Engineer: The target is the NTP pyrophosphohydrolase MazG putative catalytic core domain-containing protein from Pseudomonadota.

Target sequence: MTFQKKANAWAVACFGEEIARDKAERAHRFLEEALELVQAGGCTASEAHQLVDYVFGRPEGDVAVEIGDVMNTVAMFGTAYDIDIEAAAAIGLNRCWANIEKTRAKRAAKPSFSPLPE

Starting nanobody, numbered sequentially: QVQLVESGGGLVQPGGSLRLSCAASGFTISDDLMTWVRQAPGKGPEWIAHIWDDGTIYRDDSTKGRFTISRDNAKNTLYLQMTSLKPEDTALYYCTAAVDDDNRDVGVTMYRGPGTQVTVSS

A model of the two together, with the target as the first chain:
């Protein structure tokens, strides 16, 4: 079973298939984690806001192509920190399973979880 | 057609032991993620332990020293060995399978069995 299928198994176990495959939920959760990653690496909020303006001032790309670019840049980021990204991913998924009851309860208390204004 | 059938539950005294079985058909349990979950009346589900296709095991901290997940691939059967049972272990115990349907599908299909009741009481 691939890591991608293992991650989907957790999301379906935690939220059910509908929420697991909700595109907006997946986009918001991905971006939140990406921002946490670069914050941990020393990126400032000012730098992040400048990149938002840069990205959204340009034509949008293709989702499949951009997924590939994200995978490549995460690998390069991990190399810069001497972190094995496959090992880190496995540890992260195990932590998701350890917290599944808490995560499930937190989501059920809100119709959706998002840091964004409506 | 995927089926999961649990057995081995029952009434047991505190400190006792039980071995639960989950007989699987319609798929090969060694290809997929197999999980034991329990649910007590009025409570949310609790994920106890799972075993991946490669044999890697996760166990919840609250039962880690008392409950052991295993499988017999020849019998296509998942097990949960429970020891030092406590009244708070009283629950419906069921297995789930995250089944890898096809190499062309990037997701999984989730199945669960009807469960077997475990009651720990004097």

Analyst: All structures and binding effects here are predictions from modelled interfaces, not measurements.

Engineer: What does Y58N in the binder's CDR2 do?

Analyst: It underperforms the starting design in silico. Y58 rests against target A98, and with asparagine the binder has no reliable placement. The small amide probably cannot cover the surface that the ring does.

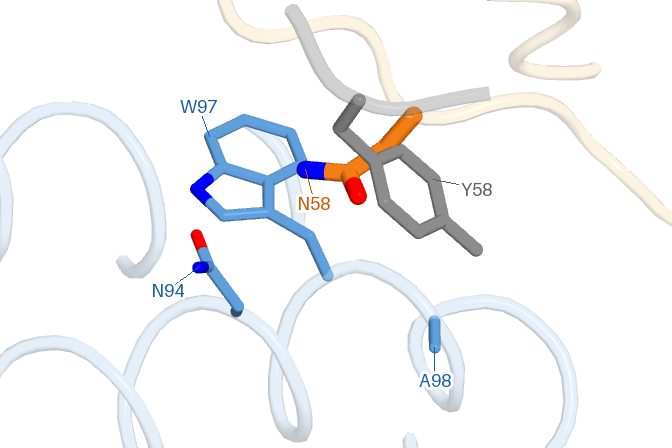
Y58N near target N94, W97 and A98, with the old side chain gray, the new one orange and target residues blue. Throughout, dashed lines are the polar contacts of just the one model drawn; the text counts only contacts that most of the models share.

Engineer: How about A98V with V108I, both in CDR3?

Analyst: Predicted affinity is far lower. Binder A98 grazes target M1 and A9, while V108 nestles among target M1, K5, N8 and A9 and makes a backbone hydrogen bond to N8. The variant's pose is uncertain. Both replacements add bulk, which suggests crowding, but neither can be blamed alone.

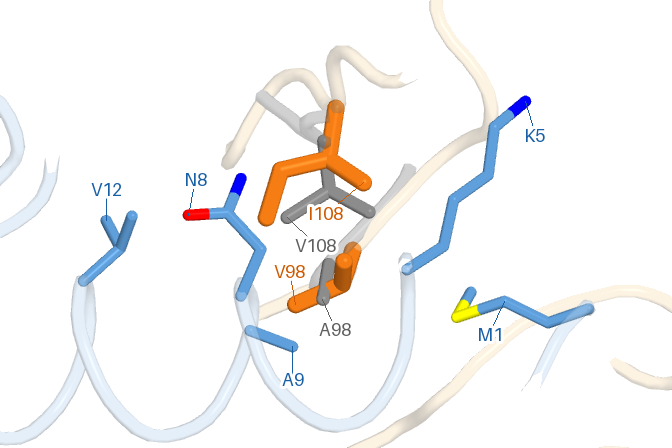
A98V and V108I beside target M1, K5, N8, A9 and V12.

Engineer: And D54S in CDR2 with G107E in CDR3?

Analyst: The predicted effect is about neutral, so neither is kept. Position 54 loses a faint contact with target K6. Where glycine only skimmed the surface, E107 meets target N8 and forms a salt bridge with R21, but also approaches the negatively charged E17. Attraction and repulsion may cancel.

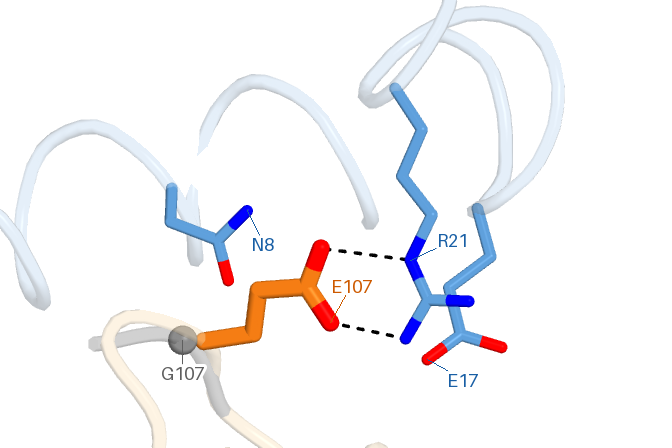
G107E with target N8, E17 and R21.

Engineer: What about reversing a CDR3 charge with D105K?

Analyst: This variant outperforms the start in silico and becomes the incumbent. D105 makes a backbone hydrogen bond to target K5, whereas the lysine hardly reaches that residue. The contacts do not explain the gain.

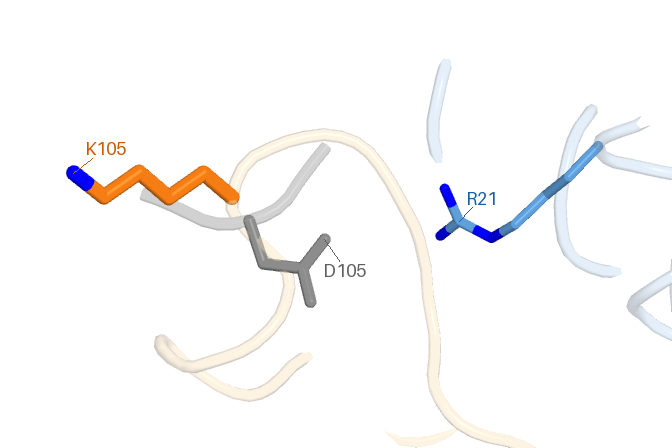
D105K shown with target R21.

Engineer: How does L33Q in CDR1 fare?

Analyst: The predicted effect is strongly negative. L33 lies against target W97, and glutamine leaves no dependable pose. A polar amide is plausibly a poor substitute for leucine beside that large aromatic ring.

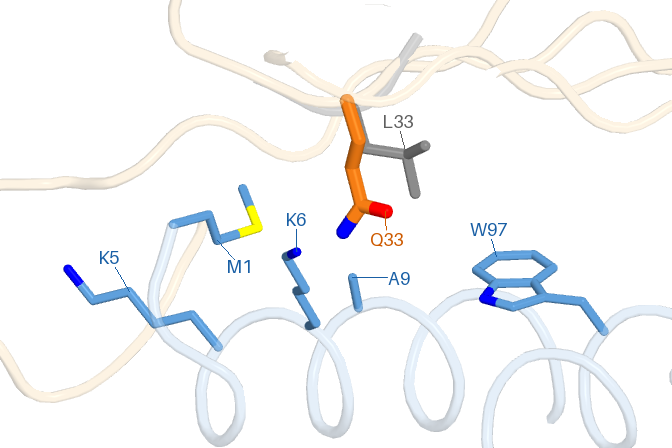
L33Q laid onto the earlier design's pose, near target M1, K5, K6, A9 and W97.

Engineer: What happens with D100L in CDR3?

Analyst: It underperforms by a wide margin in silico. The aspartate's packing and salt bridge with target K5 disappear, and leucine touches target M1 instead. Elsewhere, binder W47 loses target A13 and R104, while Y58 gains target N94. The new contacts apparently cannot make up for the lost charge pair and packing.

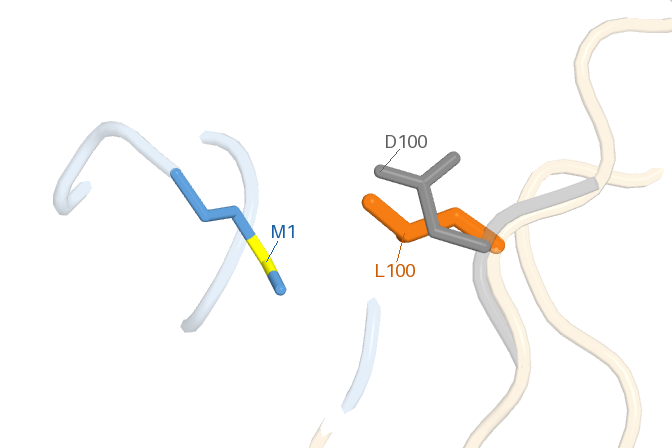
D100L near target M1, with the old binder laid onto the new pose.

Engineer: And V108L alone, in the same loop?

Analyst: Predicted affinity is much lower, and no convincing complex emerges. Leucine is also hydrophobic, but it is longer than valine and branches farther out. I infer that the space among target M1, K5, N8 and A9 is selective for shape.

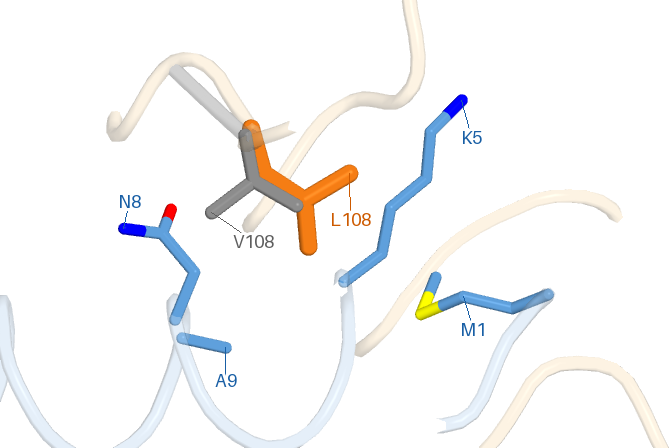
V108L among target M1, K5, N8 and A9.

Engineer: What about W52D in CDR2 together with V108F?

Analyst: The pair heavily underperforms the incumbent in silico, with no trustworthy pose. W52D removes a ring that covers target M1 and K6, while V108F puts one into valine's apparently tight site. Either could be responsible.

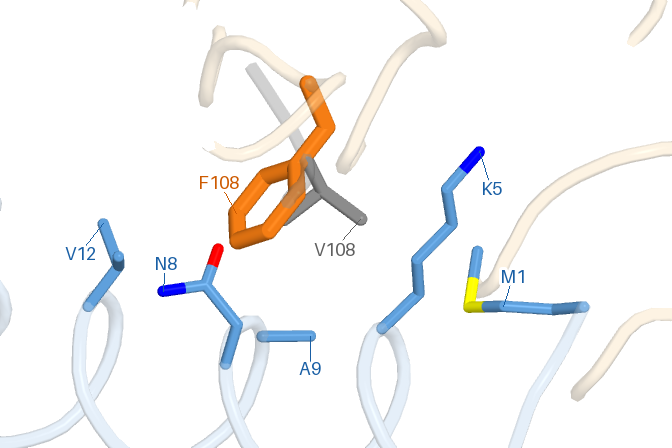
V108F laid onto the earlier design's pose, beside target M1, K5, N8, A9 and V12.

Engineer: How does D100G compare?

Analyst: Its predicted affinity is far lower, and its placement is unresolved. Glycine may loosen CDR3, but like leucine it also cannot form the salt bridge to target K5. That shared loss points to the charge as important.

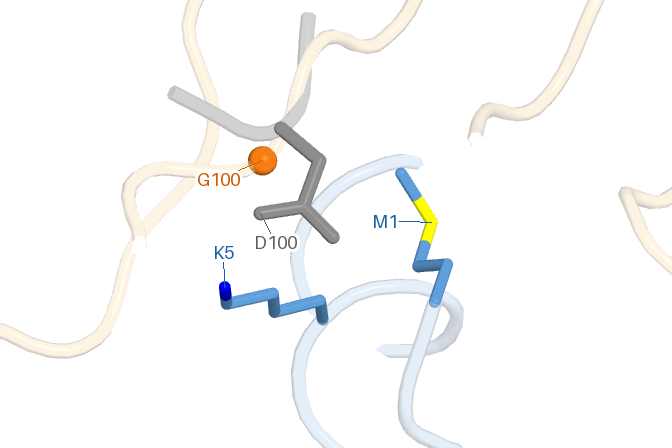
D100G next to target M1 and K5.

Engineer: What does D53S do in CDR2?

Analyst: It has a large negative predicted effect. D53 sits against target M1 and hydrogen-bonds to its backbone. Serine is shorter and uncharged, so it may miss that bond, though the variant's pose is too uncertain to tell.

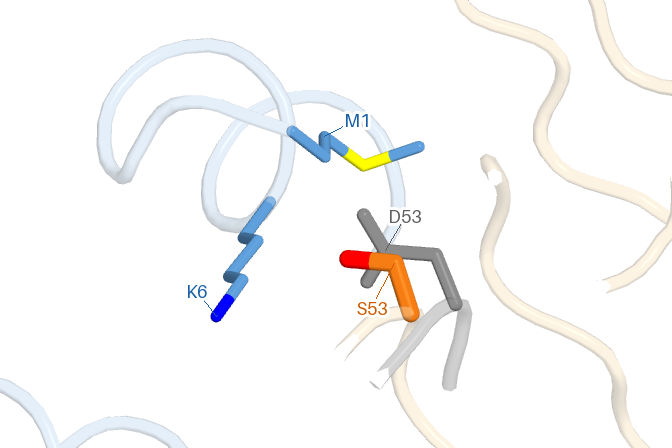
D53S near target M1 and K6.

Engineer: And V108Y?

Analyst: Predicted affinity is again much lower, without a settled pose. Every larger side chain so far at 108, alone or paired, accompanies a steep drop, consistent with little room against the target helix carrying K5, N8 and A9.

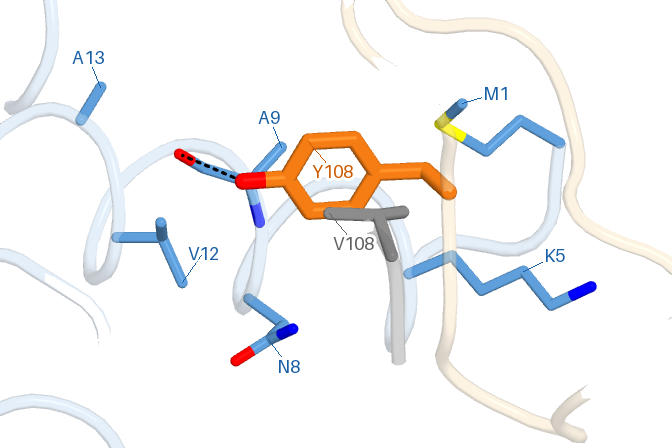
V108Y with target M1, K5, N8, A9, V12 and A13.

Engineer: What comes of W52Y with G107T?

Analyst: The predicted effect is positive, and both join K105 in the incumbent. Tyrosine gives up target M1, keeps K6 and hydrogen-bonds to W97. Threonine sits against target N8, which glycine only brushed. Elsewhere, binder Y58 gains target W97, and binder R104 gains a backbone hydrogen bond to target K5. Binder E46 moves clear of the like-charged target E101, and V108 loses its packing against target N8. With so many shifts, credit belongs to the pair.

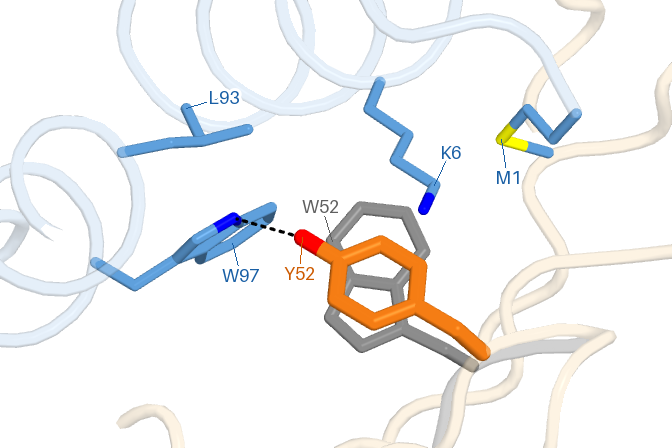
W52Y beside target M1, K6, L93 and W97.

Engineer: What if that tyrosine is replaced, as Y52Q?

Analyst: Predicted affinity is essentially unchanged, and Y52 stays. Glutamine loses the hydrogen bond to target W97 but makes one to K6 while still lying against it, and binder D53 gains a salt bridge to that lysine. These polar contacts seem to compensate, so a ring appears optional here.

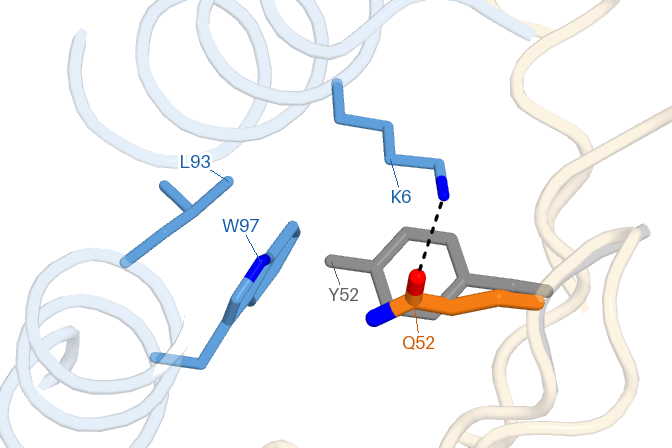
Y52Q with target K6, L93 and W97.

Engineer: How does Y58W in CDR2 do?

Analyst: It outperforms the incumbent in silico and is carried forward. Tryptophan keeps tyrosine's contacts with target W97 and A98 and extends to N94, although binder Y52 loses its hydrogen bond to W97. Taken with the asparagine result, this suggests that the helix rewards broad aromatic coverage.

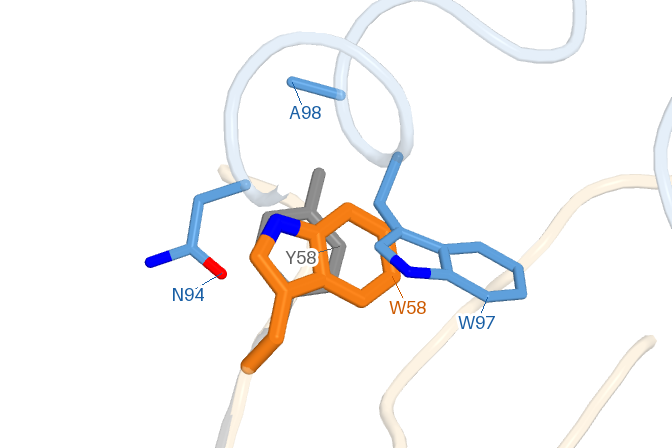
Y58W against target N94, W97 and A98.

Engineer: And T107Y in CDR3?

Analyst: It performs about level in silico, so threonine remains. The side chain trades contact with target N8 for contact with R21, apparently an even exchange. Position 107 seems to accept bulk much more readily than 108.

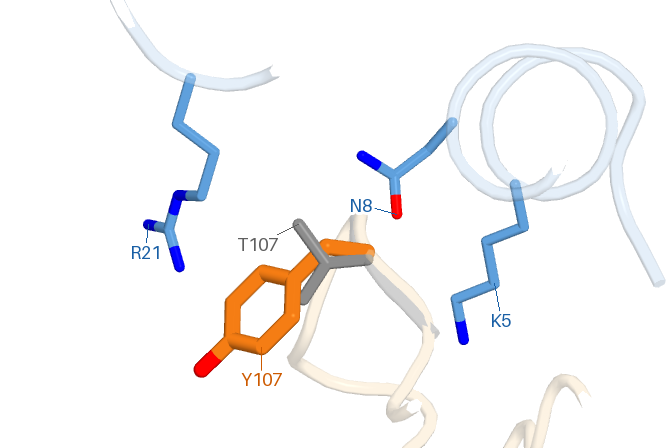
T107Y near target K5, N8 and R21.

Engineer: What about H50D with Y52W, both in CDR2?

Analyst: The predicted effect is sharply negative. D50 still touches target W97, as histidine does, and W52 contacts both K6 and W97. Binder L33 shifts from target M1 to W97, W47 loses target A13, and D53 gains a salt bridge to target K6. Burying a carboxylate against tryptophan could be costly, and earlier designs tolerate W52, so I suspect H50D, but no variant isolates it.

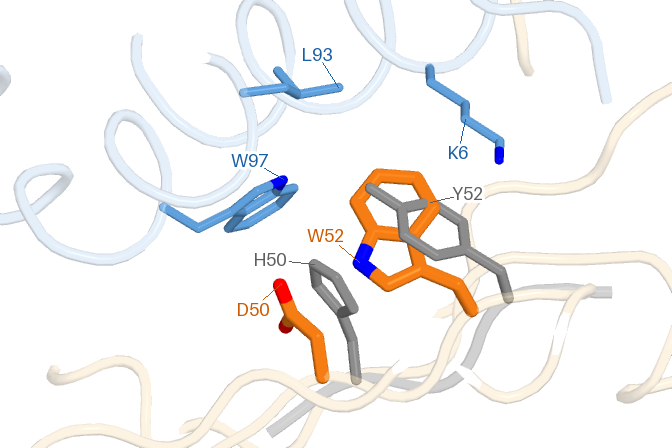
H50D and Y52W beside target K6, L93 and W97.

Engineer: Which design is best overall?

Analyst: The one carrying W52Y, Y58W, D105K and G107T. It far outperforms the start in silico, and its interface is predicted with confidence.

Final sequence: QVQLVESGGGLVQPGGSLRLSCAASGFTISDDLMTWVRQAPGKGPEWIAHIYDDGTIWRDDSTKGRFTISRDNAKNTLYLQMTSLKPEDTALYYCTAAVDDDNRKVTVTMYRGPGTQVTVSS

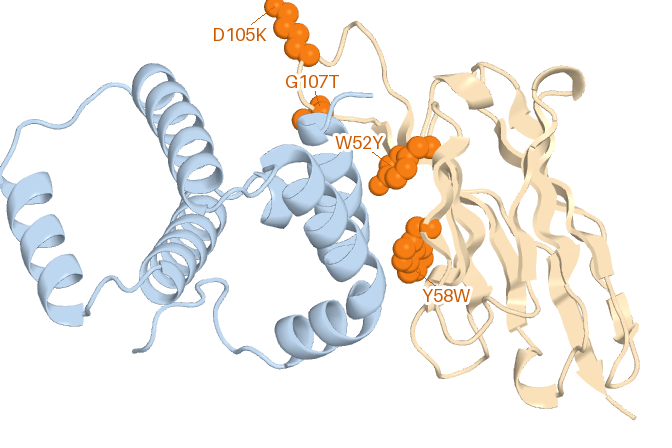
The whole final complex, with the target pale blue, the binder pale orange and side chains that differ from the start as orange spheres.

Engineer: So what does this target want from a binder?

Analyst: Near the target's N-terminus, the predictions favor two binder aspartates: D53 for the backbone of M1, and D100 for the charge of K5. They also favor a compact valine at 108, against target K5 and A9, and leucine over glutamine at 33.

Along the target helix bearing N94, W97 and A98, they favor a broad aromatic at binder position 58, with tryptophan the best of those compared. Binder H50 and framework W47 also cover W97, though W47 is never varied. Position 52 accepts tyrosine or glutamine against target K6, 107 is permissive, and lysine is preferred to aspartate at 105 for unclear reasons.

The predictions argue against enlarging 108, removing the aspartate at 53 or 100, putting a small amide at 58 and, less certainly, placing an acid at 50 beside target W97.